Student: What is the target, and where does the binder sit?

Tutor: The target is an addiction module toxin of the HicA family. The site is one face of a helix, together with neighbouring strands and loops. The structures and binding effects here all come from computation, not measurement.

Student: The target sequence is: MPKPIKLQIVIRVLQEKGFFFVSQKGSHAKFKKDGKPTRVVIVKMSKKEIPFGTFRSILFLSGLKEGDFIGKK

The binder, a nanobody, starts as: QVQLVESGGGLVQAGDSLRLSCAASGLLLDFVTMGWFRQAPGREREFVASIDDSGRTRYGTDSVKGRFAISRDNAKNTMYLQMNSLKPEDTAVYYCAAGFQGGGGAGYRYWGQGTQVTVSS

Structure prediction before any mutation:
């Protein structure tokens, strides 16, 4: 059963992989990475953990792989 | 798109205090490790202090540890270095840096342009 992933890890890895913080509207932070295509990821900042289903959406939008996040502290 | 900008440097007398600031854009500081480094002319860049994403701090040398304090204000997305009891040997360009590895070692990816601190006797 897949466990939720910590918000801290998600944001740290996004920034490490070249996503820069653009803005925050309410609890939702927007990150961008320039490229072909330019990728945009919205992350809800209100909980310390992100449910796995939401994390899968972040993977699809970011183009990153689960292995980029798994095993991080 | 990531930018770090130092401010607060200047010319002071031995024994004075200064507070350096590092304003960040394009990064959320509470999700990275931030550090201060300094470089005097003709010398290698020296680690001064760091603060990680959980707020843990490290200092480079014993003489810095007793006199300097690193902190951050996550709401302002700004890091600080409070420098007390300044000595002529503290004269250097001070750089802020951001990275994604813990501790005070290598792994800093983003660097500011630096702010000059000059301590006269």
């Amino acid at each position: 059963m897949p466990k939720p992933i910590k918000l801290q890890i998600v944001i740290r890895v996004l920034q490490e992989k070249g996503f820069f913080f653009v803005s925050q509207k309410g609890s939702h932070a927007k990150f961008k990475k320039d490229g072909k295509p330019t990728r945009v990821v919205i992350v809800k900042m209100s909980k310390k953990e992100i449910p796995f289903g939401t994390f899968r959406s972040i993977l699809f939008l970011s183009g990153l792989k689960e292995g980029d996040f798994i095993g991080k502290k | 798109q990531v930018q770090l900008v130092e401010s607060g440097g200047g010319l002071v007398q031995a024994g004075d205090s200064l507070r350096l600031s590092c304003a960040a854009s394009g990064l959320l500081l509470d999700f990275v490790t931030m550090g201060w480094f300094r470089q005097a002319p003709g010398r290698e860049r020296e680690f001064v202090a760091s603060i990680d994403d959980s707020g843990r701090t490290r200092y480079g040398t014993d003489s810095v540890k007793g006199r300097f304090a690193i902190s951050r204000d996550n709401a302002k997305n700004t890091m600080y270095l409070q420098m007390n009891s300044l000595k002529p040997e503290d004269t250097a360009v001070y750089y802020c840096a951001a990275g994604f590895q813990g501790g005070g070692g290598a792994g800093y990816r983003y660097w500011g342009q630096g702010t000059q601190v000059t301590v006269s006797s």

How do they meet?

Tutor: We number sequentially along each chain, without an antibody scheme. In the binder's CDR1 loop, Gly26 forms a backbone hydrogen bond with target Phe21, while Leu27, Leu28 and Phe31 lie against the helix and the hydrophobic patch beside it. Asp53 in CDR2 forms a salt bridge with target Arg12, and Phe100 in CDR3 rests on target Gln15 and Glu16.

Student: Tell me whether F31Y+G102K leaves binding better or worse than at the start.

Tutor: Far better, by prediction, so this becomes the current lead. Tyr31 keeps the old ring's packing against target Gln8, Ile11 and Met45, though not Leu7, and adds a hydroxyl that may suit a partly polar surface. Gly102 has no steady contact, whereas Lys102 lies near target Arg12, where like charges should repel. These contacts don't explain the gain, and neither replacement can take sole credit.

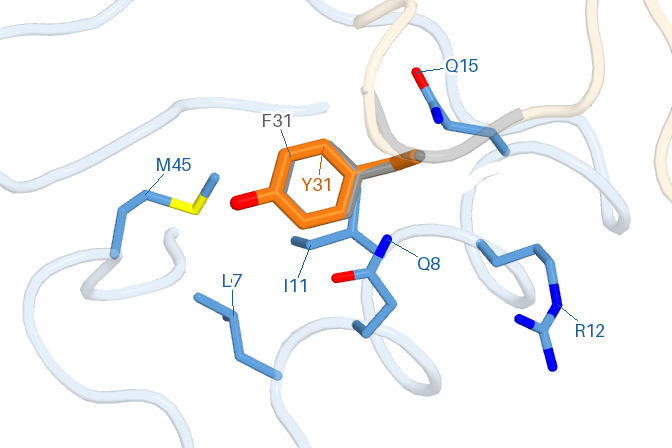
F31Y beside target Gln8, Ile11 and Met45, with the old side chain gray, the new one orange and target residues blue. Here and below, any dashes link polar atoms that lie close in one sampled model; the text goes by what most predictions agree on, which may be fewer bonds.

Student: Does L28Q+V32Y leave affinity intact?

Tutor: No, predicted affinity drops sharply. In the current lead, Leu28 nestles against target Phe21 and Phe31, and Val32 grazes target Gln15. The variant has no reliable placement. Polar glutamine may suit the aromatic patch poorly, or tyrosine may crowd the helix.

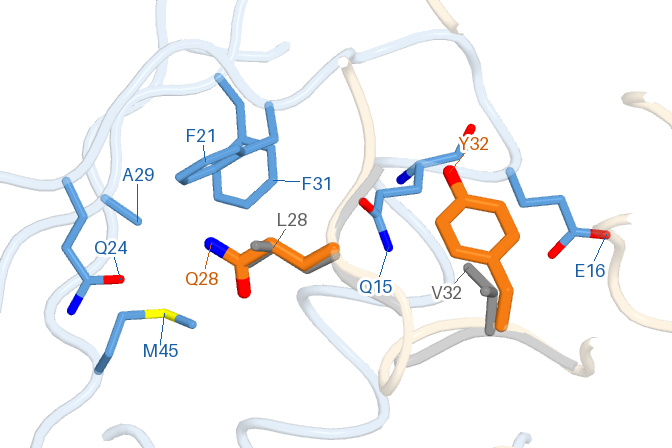
L28Q+V32Y laid onto the earlier design's pose, with target Gln15, Phe21 and Phe31.

Student: Evaluate V32I+M34A against the current lead.

Tutor: It is predicted to outperform it, and both replacements carry forward. Ile32 only brushes target Gln15, as valine does, and neither Met34 nor Ala34 steadily touches the target. The contacts leave this unexplained, though a smaller residue at 34 might change how CDR1 settles.

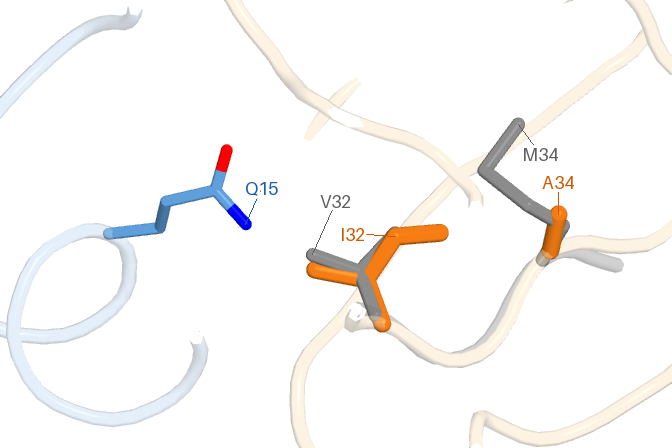
V32I+M34A with target Gln15.

Student: Is binding better or worse with Y31W+D53Q?

Tutor: Far worse, as modelled. Trp31 keeps tyrosine's partners and adds target Leu7 and a backbone hydrogen bond to Gln15. Gln53 hydrogen-bonds to target Gln8 and Arg12, but, being neutral, loses aspartate's salt bridge. Binder Ile32 and Tyr110 gain helix contacts while Phe100 loses its own. The missing charge or a shift around the larger ring could outweigh the additions.

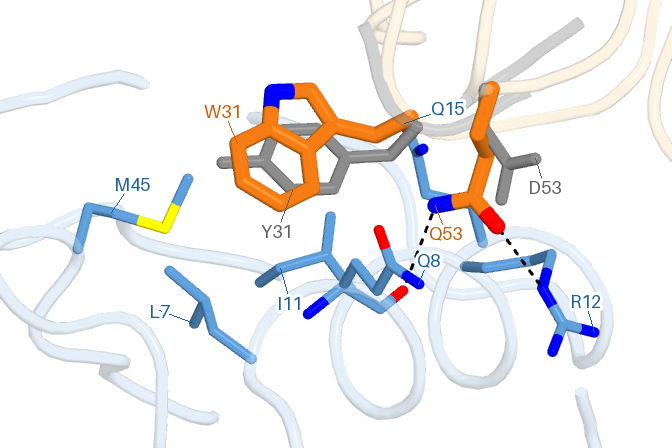
Y31W+D53Q with target Leu7, Gln8, Arg12 and Gln15.

Student: Does affinity survive I32Y+F100H?

Tutor: No, computed affinity falls steeply, and the binding pose becomes uncertain. Ile32 only skims target Gln15, so tyrosine may be too large there. Histidine also offers less hydrophobic surface than Phe100 for covering target Gln15 and Glu16.

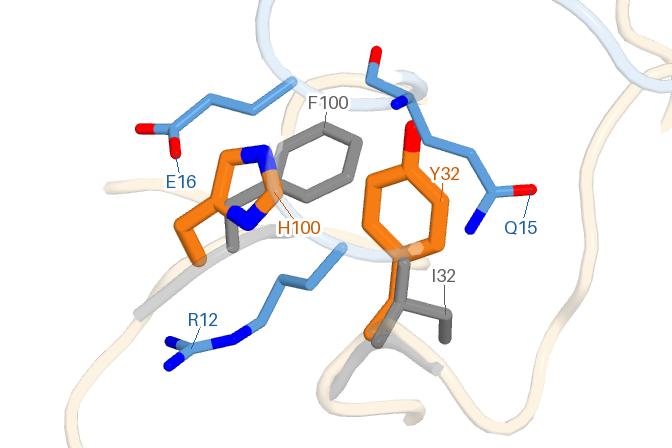
I32Y+F100H laid onto the earlier design's pose, with target Arg12, Gln15 and Glu16.

Student: How does L27Q+L28I compare with the current lead?

Tutor: It is expected to underperform badly, with no dependable pose. Leu27 normally rests on target Gln15, and Leu28 on target Phe21 and Phe31. Glutamine makes the first position polar, while isoleucine branches closer to the backbone at the second. Either could unsettle the loop.

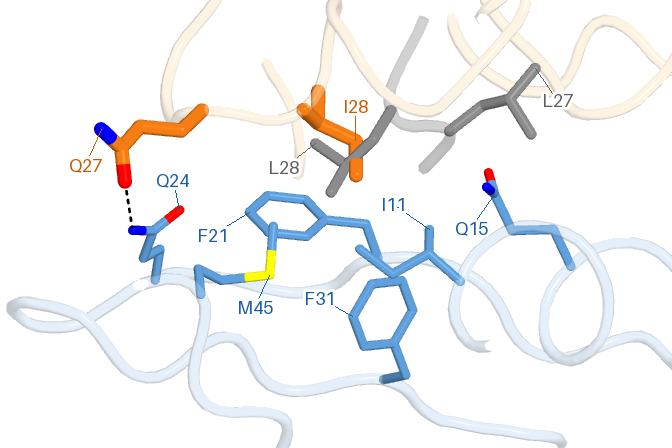
L27Q+L28I with target Gln15, Phe21 and Phe31.

Student: Tell me whether D30G+I32V makes binding better or worse.

Tutor: Better, in the prediction, and this is now the current lead. Asp30 has no steady contact by this stage, whereas Gly30 recovers the starting design's backbone hydrogen bond to target Gln8. Glycine's flexibility may help the loop make it. Position 32 returns to valine, still just grazing target Gln15, and the two effects cannot be separated.

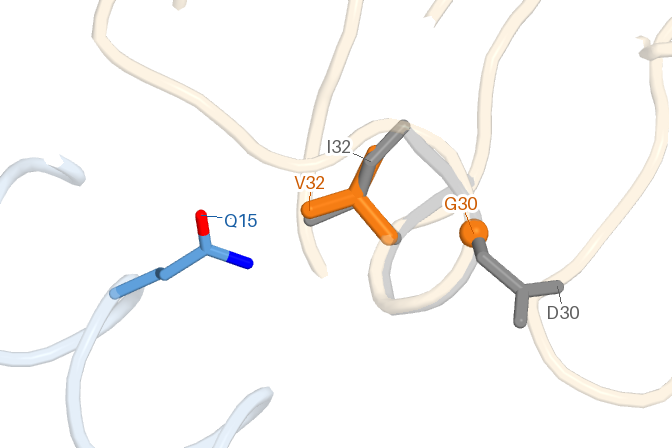
D30G+I32V with target Gln15.

Student: Does L27I+Y31D preserve affinity?

Tutor: No, a large loss is predicted, and no trustworthy pose emerges. Aspartate puts a short, charged group where Tyr31 covers target Gln8, Ile11 and Met45, probably a poor match for the latter two hydrophobic residues. Isoleucine may also disturb the fit of position 27 against target Gln15.

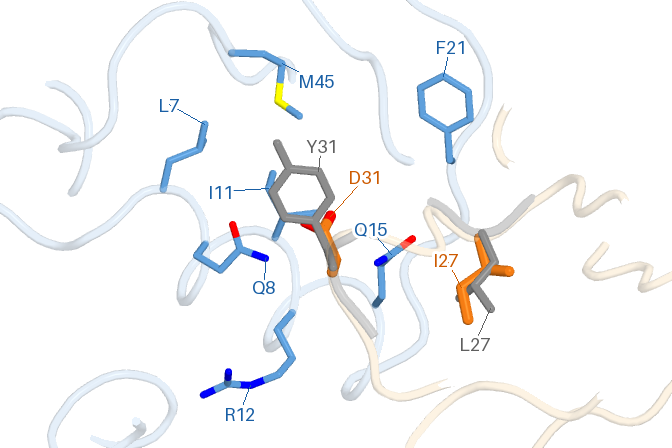
L27I+Y31D laid onto the earlier design's pose, with target Ile11, Gln15 and Met45.

Student: Evaluate the effect of Y31F+F100Y.

Tutor: It is predicted to fall far short of the current lead. Binder Phe31 keeps tyrosine's packing partners and adds a backbone hydrogen bond to target Gln15. Tyr100, however, merely brushes target Glu16, where Phe100 lies against both Gln15 and Glu16. That lost packing is a plausible cause, although removing the hydroxyl at 31 may matter too.

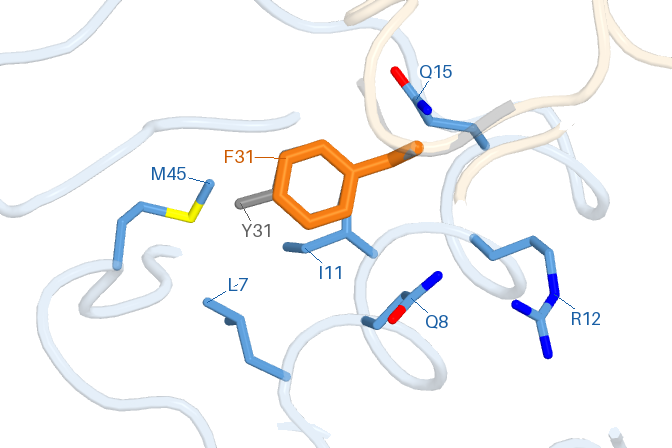
Y31F with target Gln8, Ile11, Gln15 and Met45.

Student: Does L28M+Y31H bind better or worse than the current lead?

Tutor: Worse, as computed. Met28 keeps leucine's contacts and also reaches target Met45. His31 keeps tyrosine's partners and adds a hydrogen bond to target Gln8. The contacts don't account for the decline; methionine's flexibility or histidine's smaller, more polar ring might.

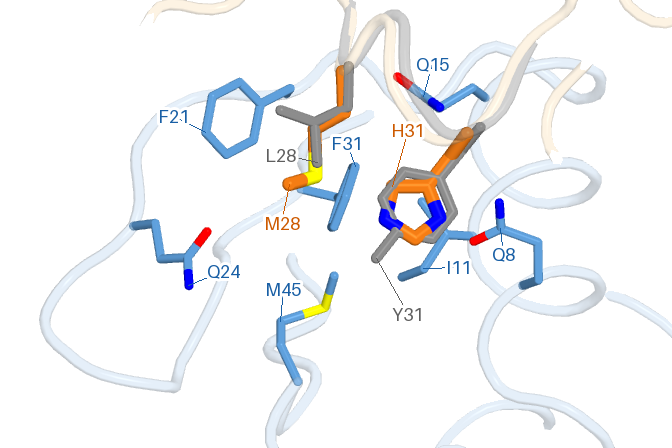
L28M+Y31H with target Gln8, Phe21, Phe31 and Met45.

Student: Is affinity intact after L27Y+L28F?

Tutor: No, modelled affinity drops a long way, and the binder cannot be placed with confidence. Both leucines give way to rigid rings, which may not fit against target Gln15, Phe21 and Phe31. An aromatic patch does not necessarily have room for an aromatic partner.

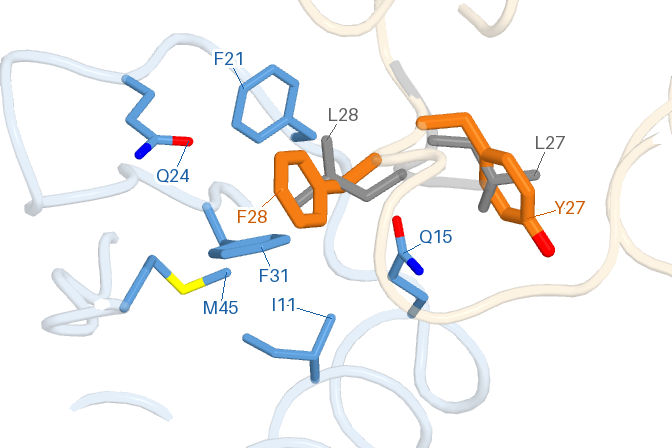
L27Y+L28F with target Gln15, Phe21 and Phe31.

Student: How does L28I+F100L fare against the current lead?

Tutor: It is expected to underperform. Ile28 retains leucine's contacts, but Leu100 loses phenylalanine's packing on target Gln15 and scarcely reaches Glu16. Binder Gly30 and Asp53 also lose their backbone hydrogen bonds to target Gln8, though Asp53 gains another bond to it, and Tyr31 and Val32 engage target Gln15. The broad ring at 100 may help seat the whole interface.

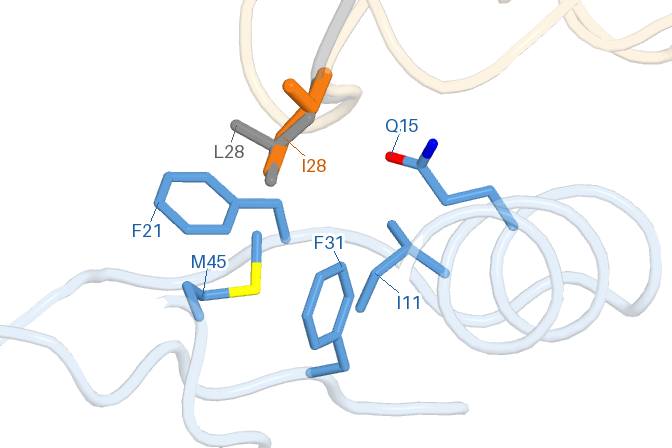
L28I with target Gln15, Phe21 and Phe31.

Student: Tell me whether L27R+D53E strengthens or weakens binding.

Tutor: Predicted binding is much weaker, with no convincing pose. Arginine brings length and charge to Leu27's place on target Gln15. Glutamate keeps the charge of Asp53, but its extra carbon may spoil the geometry for reaching both target Gln8 and Arg12.

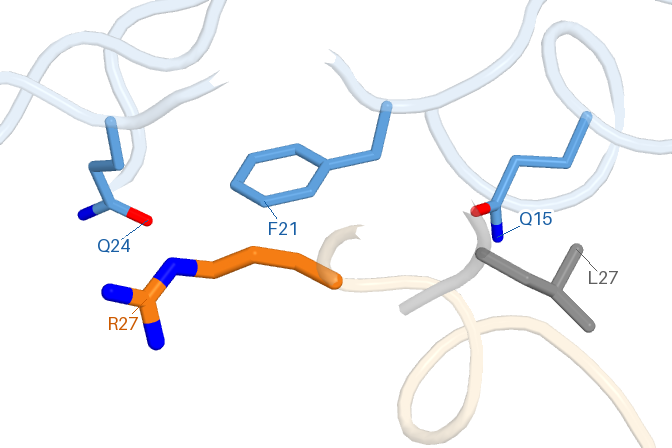
L27R laid onto the earlier design's pose, with target Gln15, Phe21 and Gln24.

Student: Does affinity hold with G30D+Y31N?

Tutor: No, it is predicted to drop greatly. Asp30 loses glycine's backbone hydrogen bond and hardly meets target Gln8. Asn31 contacts target Ile11 and Arg12 but gives up Gln8 and Met45, and binder Asp53 stops packing against Gln8 too. Asparagine seems too small to span the patch tyrosine covers.

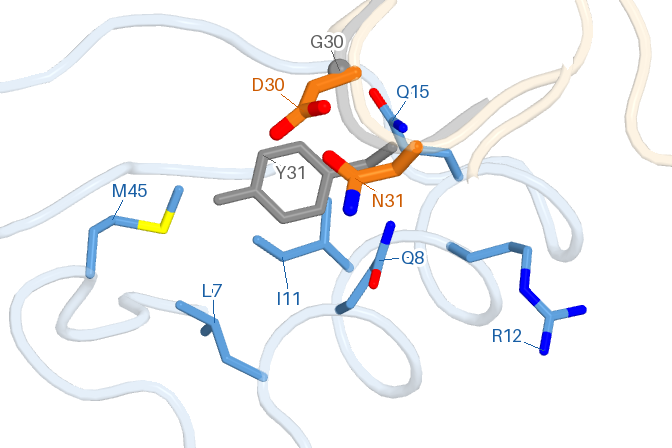
G30D+Y31N with target Gln8, Ile11, Arg12 and Met45.

Student: Evaluate G26Y+V32W against the current lead.

Tutor: It underperforms by a wide predicted margin, and its placement is unresolved. Gly26 bonds backbone to backbone with target Phe21, an approach that tyrosine might obstruct. Tryptophan adds considerable bulk where Val32 only skims target Gln15.

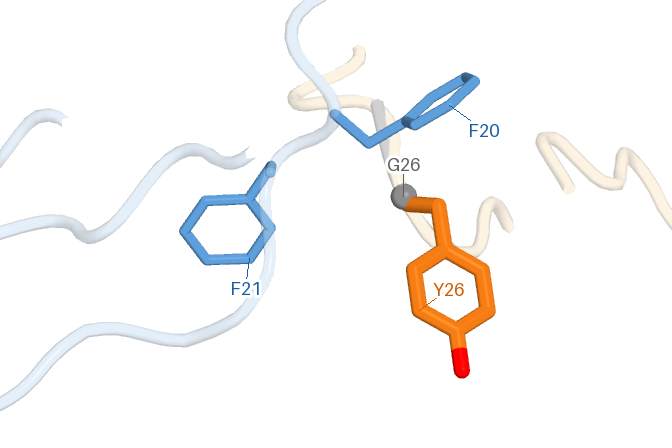
G26Y with target Phe20 and Phe21.

Student: Is binding better or worse with L27P+D53M?

Tutor: Far worse, by prediction, with no reliable pose. Proline removes the leucine side chain from target Gln15 and constrains the backbone next to binder Gly26. Uncharged methionine cannot reproduce Asp53's salt bridge to target Arg12. Either could be responsible.

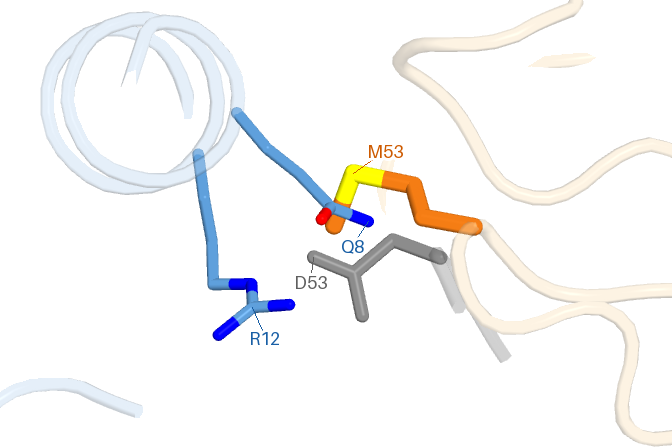
D53M with target Gln8 and Arg12.

Student: Which design comes out best overall?

Tutor: The one carrying D30G+F31Y+M34A+G102K, with position 32 back at valine. It is predicted to bind far better than the start, with a confidently modelled interface.

Its sequence is: QVQLVESGGGLVQAGDSLRLSCAASGLLLGYVTAGWFRQAPGREREFVASIDDSGRTRYGTDSVKGRFAISRDNAKNTMYLQMNSLKPEDTAVYYCAAGFQKGGGAGYRYWGQGTQVTVSS

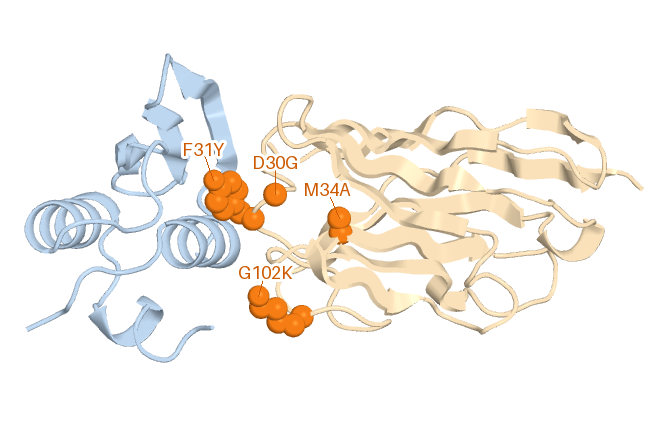
The whole final complex, with the target pale blue, the binder pale orange and side chains that differ from the start as orange spheres.

Student: So what does this target want from a binder?

Tutor: The predictions favor a closely fitting CDR1: glycine at 26 for backbone bonding to target Phe21, leucine at 27 against target Gln15, leucine at 28 against target Phe21 and Phe31, and tyrosine at 31 across target Gln8, Ile11 and Met45. From the other loops, they favor a short acid at 53 facing target Arg12, and phenylalanine at 100 over target Gln15 and Glu16. Binder Gly30, Ala34 and Lys102 accompany gains, though only Gly30 shows a clearly helpful contact.

They disfavor bulky rings at binder positions 26 to 28 and 32, small polar residues at 31, and loss of the salt bridge or the packing at 100. Because the replacements come in pairs, each preference is an inference. Overall, the predictions favor preserving this fit over simply adding contacts.